Designing a minibinder against a Nakaseomyces ferroxidase

The site on this ferroxidase posed a problem of mixed chemistry. It was largely a face of β-strands, where an exposed tryptophan and a few valines and prolines lay among polar side chains, backbone groups and an arginine. A binder had to cover the nonpolar patches while leaving the polar groups with partners or access to water. All structures and outcomes here were computed, and none was checked by experiment.

Target sequence: MIRNILRRSAARVRIPVTSATCASRLVMSIRLATSTRYYSNGNEGGPAMTNGVQIPKEVLELPLQQYHQHSESFLEGLFDNLEELSENYPQHIPEVEYSHGVMSLTVAGVGTYVINKQPPNKQIWLSSPNSGPNRFDLYKGEWISLRNNETLLSVLDKELHDALPNDAEFKVESDQ

Starting binder, 64 residues: QEEEEEKEEKREEYLFYLRLFVKLFLEEIEKRAKSGSMSPEAAAKMLLALIEFVIDNLKPLANQ

Computed backbone of the complex, before any changes:
Amino acid sequence: MIRNILRRSAARVRIPVTSATCASRLVMSIRLATSTRYYSNGNEGGPAMTNGVQIPKEVLELPLQQYHQHSESFLEGLFDNLEELSENYPQHIPEVEYSHGVMSLTVAGVGTYVINKQPPNKQIWLSSPNSGPNRFDLYKGEWISLRNNETLLSVLDKELHDALPNDAEFKVESDQ
Amino acid sequence: QEEEEEKEEKREEYLFYLRLFVKLFLEEIEKRAKSGSMSPEAAAKMLLALIEFVIDNLKPLANQ
Repeated sequence: MIRNILRRSAARVRIPVTSATCASRLVMSIRLATSTRYYSNGNEGGPAMTNGVQIPKEVLELPLQQYHQHSESFLEGLFDNLEELSENYPQHIPEVEYSHGVMSLTVAGVGTYVINKQPPNKQIWLSSPNSGPNRFDLYKGEWISLRNNETLLSVLDKELHDALPNDAEFKVESDQ
Repeated sequence: QEEEEEKEEKREEYLFYLRLFVKLFLEEIEKRAKSGSMSPEAAAKMLLALIEFVIDNLKPLANQ
């Protein structure tokens, strides 16, 4: 999967004018946002300014080795669960892949989810075609979004129940 | 030397997963927009969400 994606970029013949134009505007917007960061009022709740959420100490101090152990165990268990779900509903979930810390989940009528490790941040990132990008930290034994306290499992469980038949009986989980 | 090598490995790993995440997200949004399963307004919201996601992940790094 990953190698084929890289080759696909090299095989393109068309001129990607629209994509290149969008990327250039995104980079310019990011630079402008960075420049305006110098306007600090000092009334914005102290040194941690992002989202207004303080990061728990146990999240910040998670050892990298434990991160790898927990994230690999979680992703392997999740993959086994999703593979079983795909076997039970092959027309709704035609493909699930997991390799090199990257999982892809294809859901008919919705699109492709990507779930991957981000080891330097000790996080797991989710690209949902339905709910957009999100990141999850290991907190109290679960992979949790510190922004809204949702778990990665609960996000997938909700979105897959919306995508599969109403009478489908399953739970998205990562059993060992 | 070990510290520099470990720091470079972490940076390369971060960039590998970041580039892959952004590439796959954008490809998915483009695919859905072309098929008509995602409106232009929804696609714009997703692109803005990606920008905000990237910015939020850069803020902790900028403070170090």

The starting design laid two helices on the site. Helix 1 ran from the target's P119 and P120, across W125, to T112 and P129, while helix 2 met the target's P133 and R135. Each round mutated the current lead, meaning the best design so far, and was compared with it. Mutations always refer to the binder.

Round 1. F53→N had a strongly negative predicted effect. The phenylalanine on helix 2 had rested against the target's W125, P133, N134 and R135, and without it no reliable binding pose emerged. A small polar amide probably could not replace a ring covering that much surface. The starting design remained the current lead.

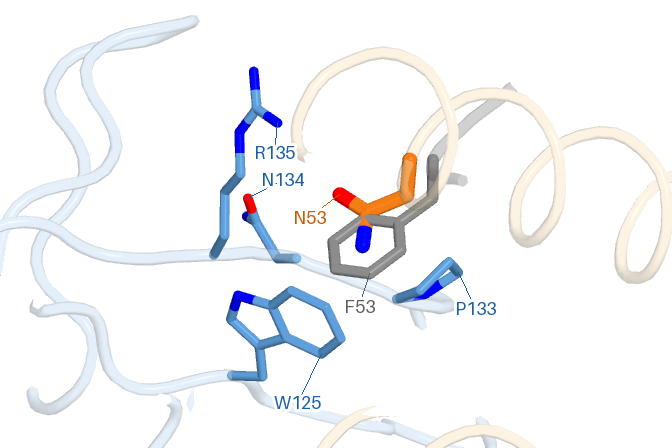
F53→N overlaid on the earlier pose near the target's W125, P133, N134 and R135, with the old side chain gray, the new one orange and target residues blue. Only one of the repeated predictions is pictured each time, with dashes for its possible hydrogen bonds; only those that persist from model to model count as bonds in the text.

Round 2. For N57→S the predicted effect was positive, and the variant became the current lead. Asparagine had hydrogen-bonded to the target's N121 and R135 and packed against W125 and R135. Serine kept only the bond to R135, but the binder shifted and its F53 backbone gained a bond to that arginine. The smaller side chain may have let helix 2 settle more comfortably.

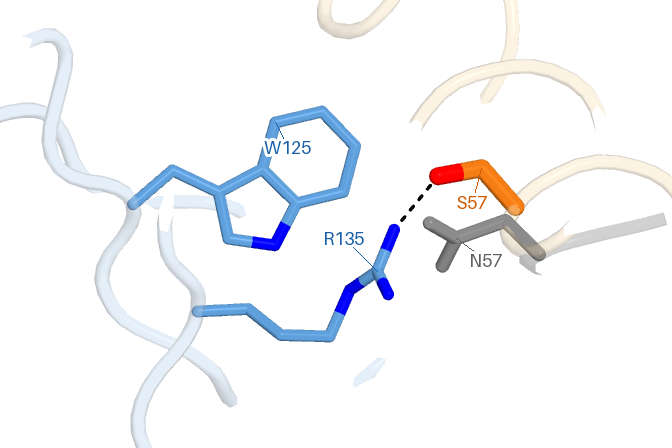
N57→S beside the target's W125 and R135, with the old binder overlaid on the new pose.

Round 3. F16→Y was neutral in the prediction. Neither ring made lasting contact with the target, so although the pose moved, the added hydroxyl apparently had little to offer or disturb. The current lead was kept.

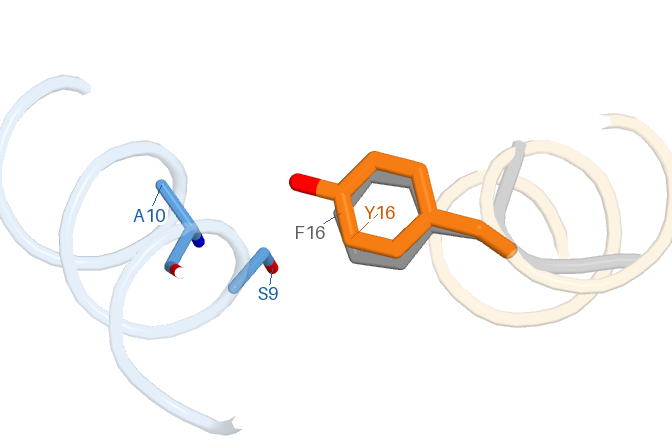
F16→Y, with the target's S9 and A10 drawn.

Round 4. Together, E12→I, Y14→W, Y17→D and F25→Y had a large negative predicted effect and were dropped. No dependable pose was found. The binder's Y14 and Y17 had covered the target's Q118–P120 stretch, F25 had lain on S127, G132 and P133, and E12 had no steady contact. Crowding by tryptophan or a charge beside the prolines could have been responsible, but the four mutations could not be separated.

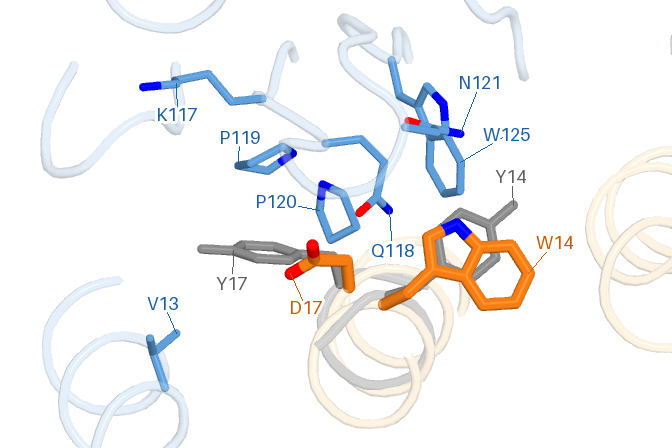
Y14→W and Y17→D overlaid on the earlier pose around the target's K117–N121 and W125.

Round 5. The predicted effect of L50→S was strongly negative, leaving the current lead in place. Leucine and serine both only grazed the target's P133, so direct contact explained little. The pose moved and the binder's M46 lost the target's N130. The leucine may have supported the packing between the binder's own helices.

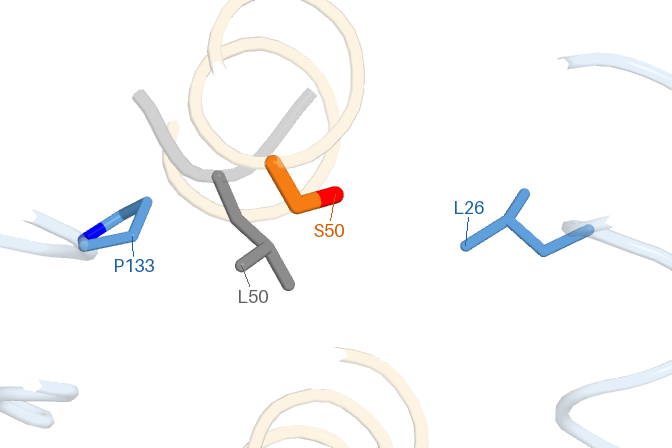
L50→S with the target's L26 and P133.

Round 6. E28→D, L58→I, K59→E and P60→E came out positive in the prediction, and all four entered the current lead. Where proline had made no steady contact, E60 formed a salt bridge with the target's R135 and a hydrogen bond to N121. The shorter D28 still bonded to the target's T112 backbone but lost G111, while I58 and E59 hardly reached the target. The binder's K10 also gained the target's P120. The new charge pair was a plausible contributor, though it was not tested alone.

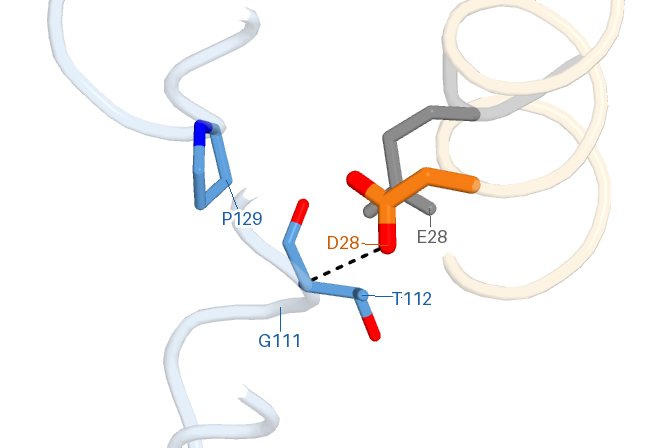
E28→D beside the target's G111, T112 and P129.

Round 7. Y14→F, D28→E and A49→K also had a positive predicted effect, and this variant took over as the current lead. F14 added the target's Q118 to the tyrosine's contacts with P120, N121 and W125. The restored E28 reached the target's G111 and P129, and K49 lay against P133 as alanine had. On helix 2, D56 gained a salt bridge to the target's R135, while S57 exchanged that arginine for N121 and W125. Fuller coverage at both ends of the site may have helped, but no single mutation could be credited.

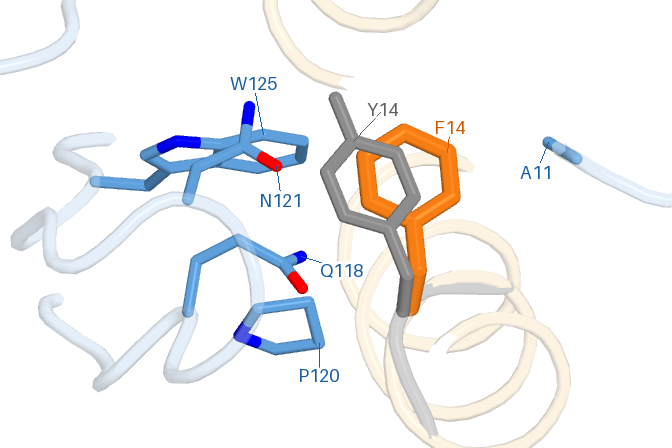
Y14→F among the target's Q118, P120, N121 and W125.

Round 8. With L15→T, F21→R and D56→K, the predicted effect was severely negative. No trustworthy pose remained, and the set was discarded. The binder's F21 had covered the target's W125, L126, S127 and P133, D56 had paired with R135, and L15 had no stable contact. Burying a charge in the central patch and facing an arginine with lysine were both likely liabilities.

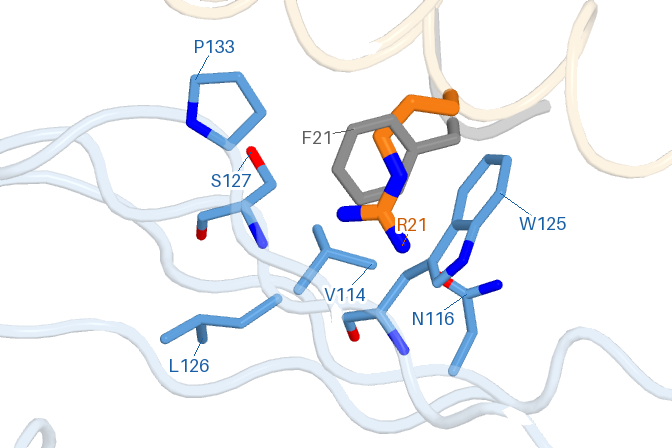
F21→R overlaid on the earlier pose near the target's W125, L126, S127 and P133.

Round 9. R11→G, I55→M and D56→W gave a negative predicted effect and were not kept. Tryptophan gave up the salt bridge to the target's R135, instead hydrogen-bonding to T50 and packing against N51, R135 and R147. Positions 11 and 55 stayed off the interface. The new contacts may not have repaid the lost charge pair, and glycine could also have loosened helix 1.

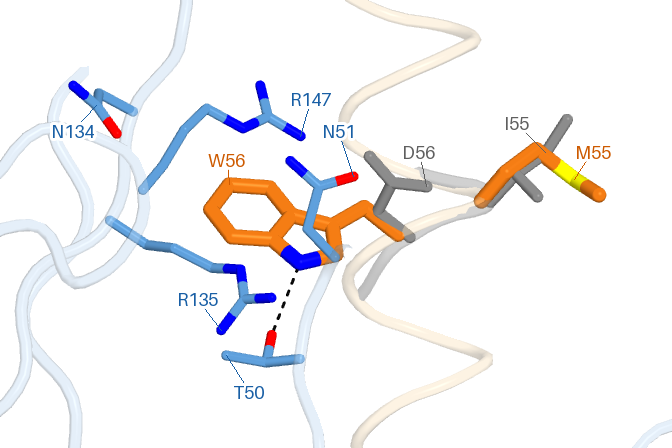
D56→W and I55→M near the target's T50, N51, R135 and R147.

Round 10. The prediction for E28→K, I58→F and E60→F was negative, so the current lead stood. K28 still touched the target's T112 but lost the bond to its backbone. F60 spread over several target residues, including T50, N121 and Q123, yet gave up the glutamate's hydrogen bonds to T50 and Q123 and its salt bridge to R135. F58 made no lasting contact. Extra packing seemed a poor exchange for these polar interactions.

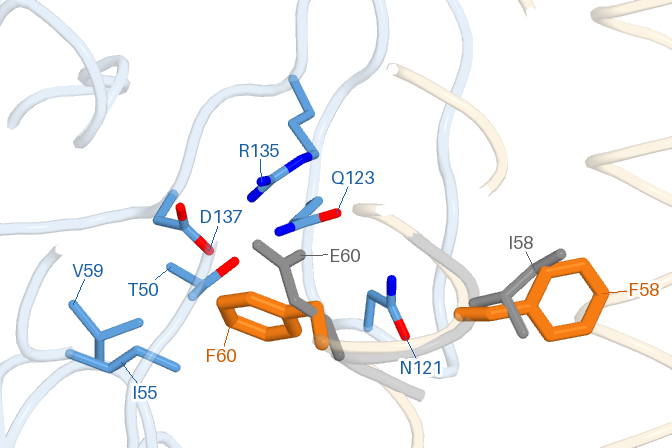
E60→F and I58→F near the target's T50, N121, Q123 and R135.

Round 11. F14→Y, F25→Y and I55→Y were negative in their combined predicted effect and were set aside. Y14 and Y25 touched the same target residues as the phenylalanines, and Y55 stayed clear. As the pose shifted, the binder's D56 switched from the target's R135 to R147, and S57 lost N121 and W125. Partly burying hydroxyls without new hydrogen bonds may have carried a cost, though the contacts did not single out a cause.

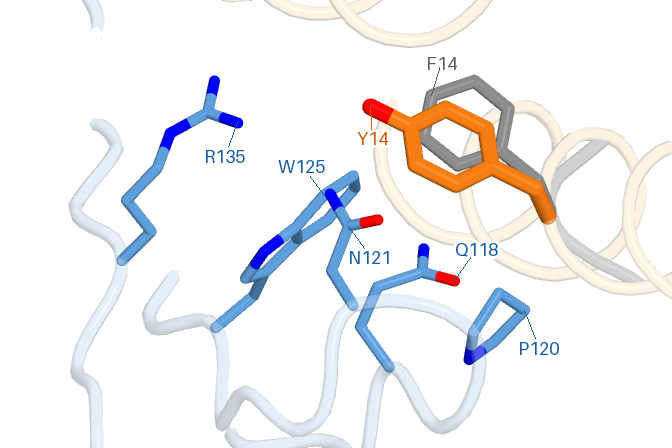
F14→Y with the target's Q118, P120, N121, W125 and R135.

Round 12. L18→I, R32→I and E60→D left the prediction essentially unchanged, and the current lead was retained. I18 still met the target's W125, and D60 preserved the bonds to T50, Q123 and R135. I32 lost the arginine's hydrogen bond to the target's P129 backbone. That bond appeared dispensable here, although new contacts from the binder's D56 and N63 might have offset its loss.

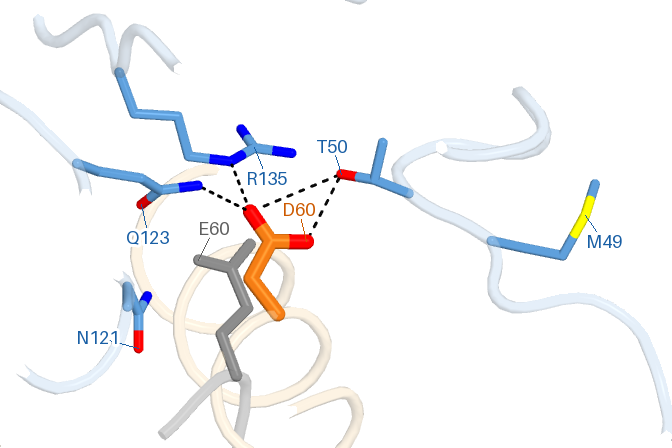
E60→D among the target's M49, T50, N121, Q123 and R135.

Round 13. A large negative predicted effect followed F14→Y, Y17→F, F21→I and E28→K, and none was carried forward. Contacts thinned all along helix 1. Y14 lost the target's Q118 and P120, I21 kept only W125 and P133, and F17 and K28 no longer held the target at all. The helix seemed to have lost support at both ends and in the middle.

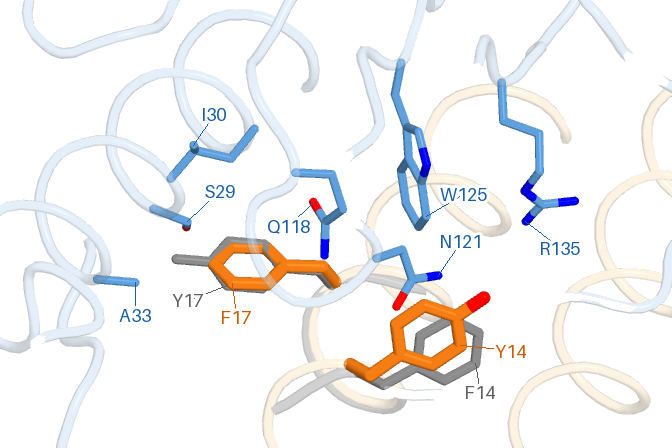
F14→Y and Y17→F, with target residues including Q118, N121 and W125.

Round 14. On its own, F14→M had a strongly negative predicted effect and was rejected. Methionine kept the target's N121 and W125 but lost Q118 and P120. The binder's Y17 moved onto those two residues, while K10, E13 and L24 each lost a target contact. Hydrophobicity alone appeared insufficient, and a flat, rigid ring probably filled this spot better than a flexible chain.

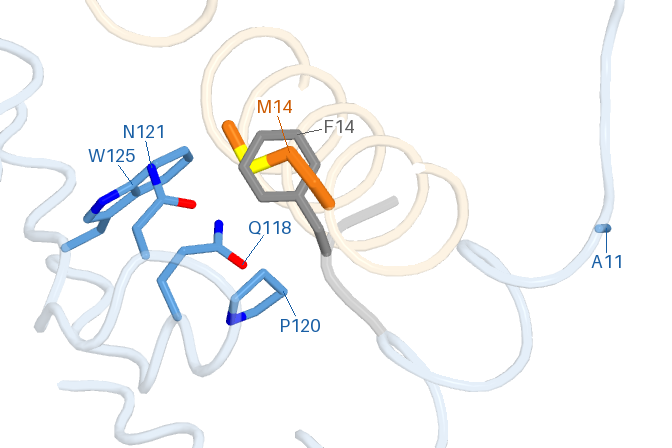
F14→M beside the target's Q118, P120, N121 and W125.

Round 15. E28→K alone was sharply negative in the prediction, and the glutamate stayed. Lysine lost the hydrogen bond to the target's T112 backbone along with packing on G111 and P129. Farther away, the binder's D56 lost its salt bridge to the target's R135. Glutamate and aspartate could both accept a hydrogen bond from a backbone NH, whereas lysine could not, which plausibly explained the loss.

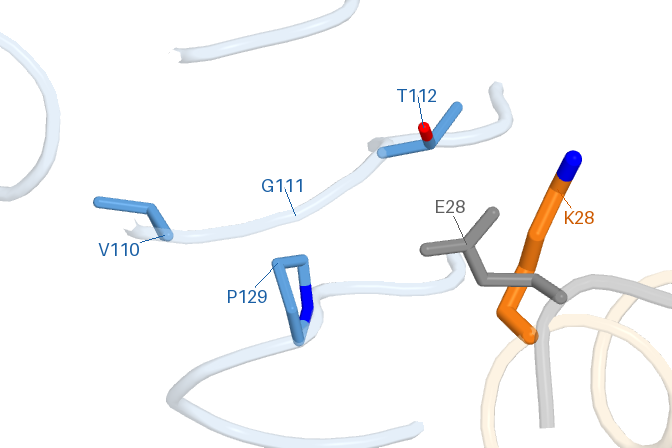
E28→K beside the target's V110, G111, T112 and P129.

Round 16. For E8→D, E12→L and F21→W, the predicted effect was heavily negative, and the current lead held. Positions 8 and 12 had no steady target contact. W21 kept all the phenylalanine's partners and added a hydrogen bond to the target's N116, but the binder's E13 lost P119 and its D56 lost the salt bridge to R135. The larger ring may have pushed the binder out of register, though the other two mutations could not be excluded.

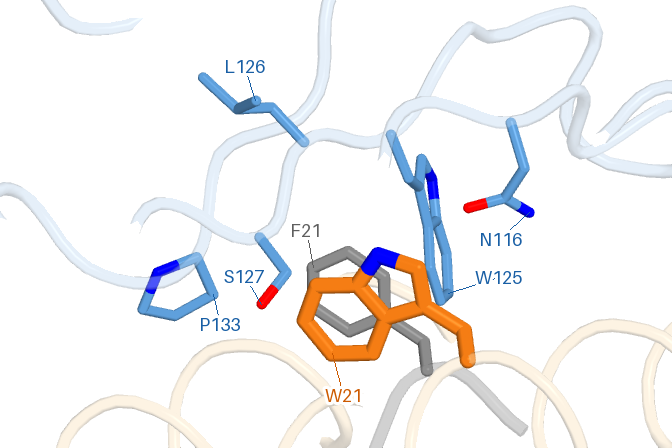
F21→W among the target's N116, W125, L126, S127 and P133.

Round 17. R11→Y, S57→N, L61→Y and A62→L together had a negative predicted effect and were not adopted. N57 added packing on the target's R135, Y61 met P120 as leucine had, and positions 11 and 62 stayed off the target. The binder's Q64 gained hydrogen bonds to the target's P120 and N121, but F14 lost W125. The result was consistent with the preference for serine in round 2, without isolating it.

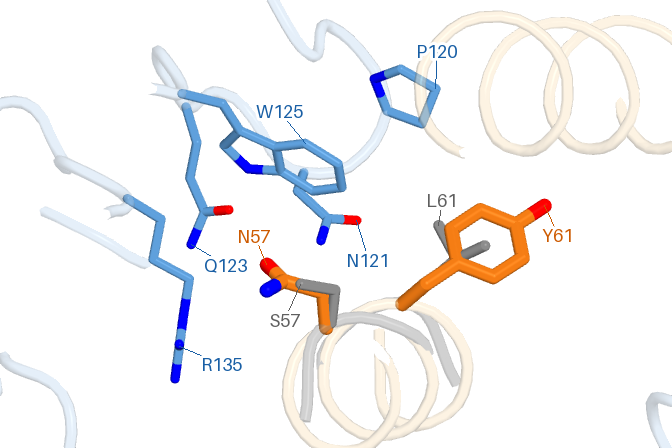
S57→N and L61→Y near the target's P120, N121, Q123, W125 and R135.

The best design overall was the one from round 7, carrying Y14→F, A49→K, N57→S, L58→I, K59→E and P60→E. Its interface was modelled with confidence and predicted to be far better than the starting one.

Final binder: QEEEEEKEEKREEFLFYLRLFVKLFLEEIEKRAKSGSMSPEAAAKMLLKLIEFVIDSIEELANQ

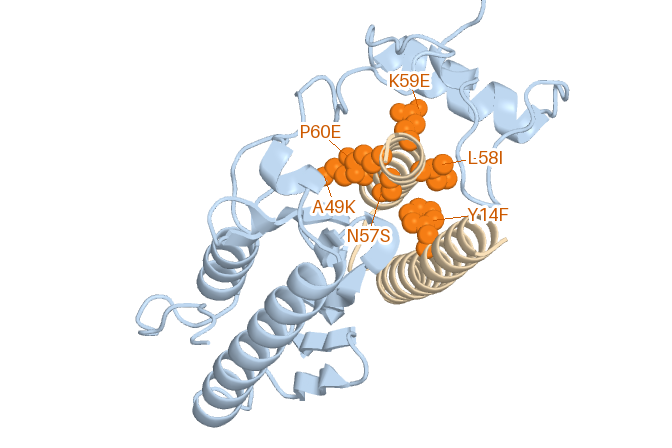
The whole final complex, with the target pale blue, the binder pale orange and side chains that differ from the start as orange spheres.

For this target, the predictions favored an aromatic center with polar anchors on either side. The binder's F14, F21 and F53 surrounded the target's W125, with F21, F25 and F53 also covering P133. Single mutations supported the rings at 14 and 53, while the case for phenylalanine at 21 and 25 rested on combined changes. Leucine was favored over serine at binder position 50, despite its slight target contact.

At one edge, the predictions favored an acid at binder position 28 to meet the target's T112 backbone. At the other, they favored a small serine at 57 and, on evidence from combined mutations, acids at 56 and 60 facing the target's R135. They argued against lysine at 28, methionine at 14 and small polar residues at 50 or 53. Less certainly, they disfavored changing the size or charge of residue 21 and trading the acids near R135 for bulky rings, even when those rings touched more of the target.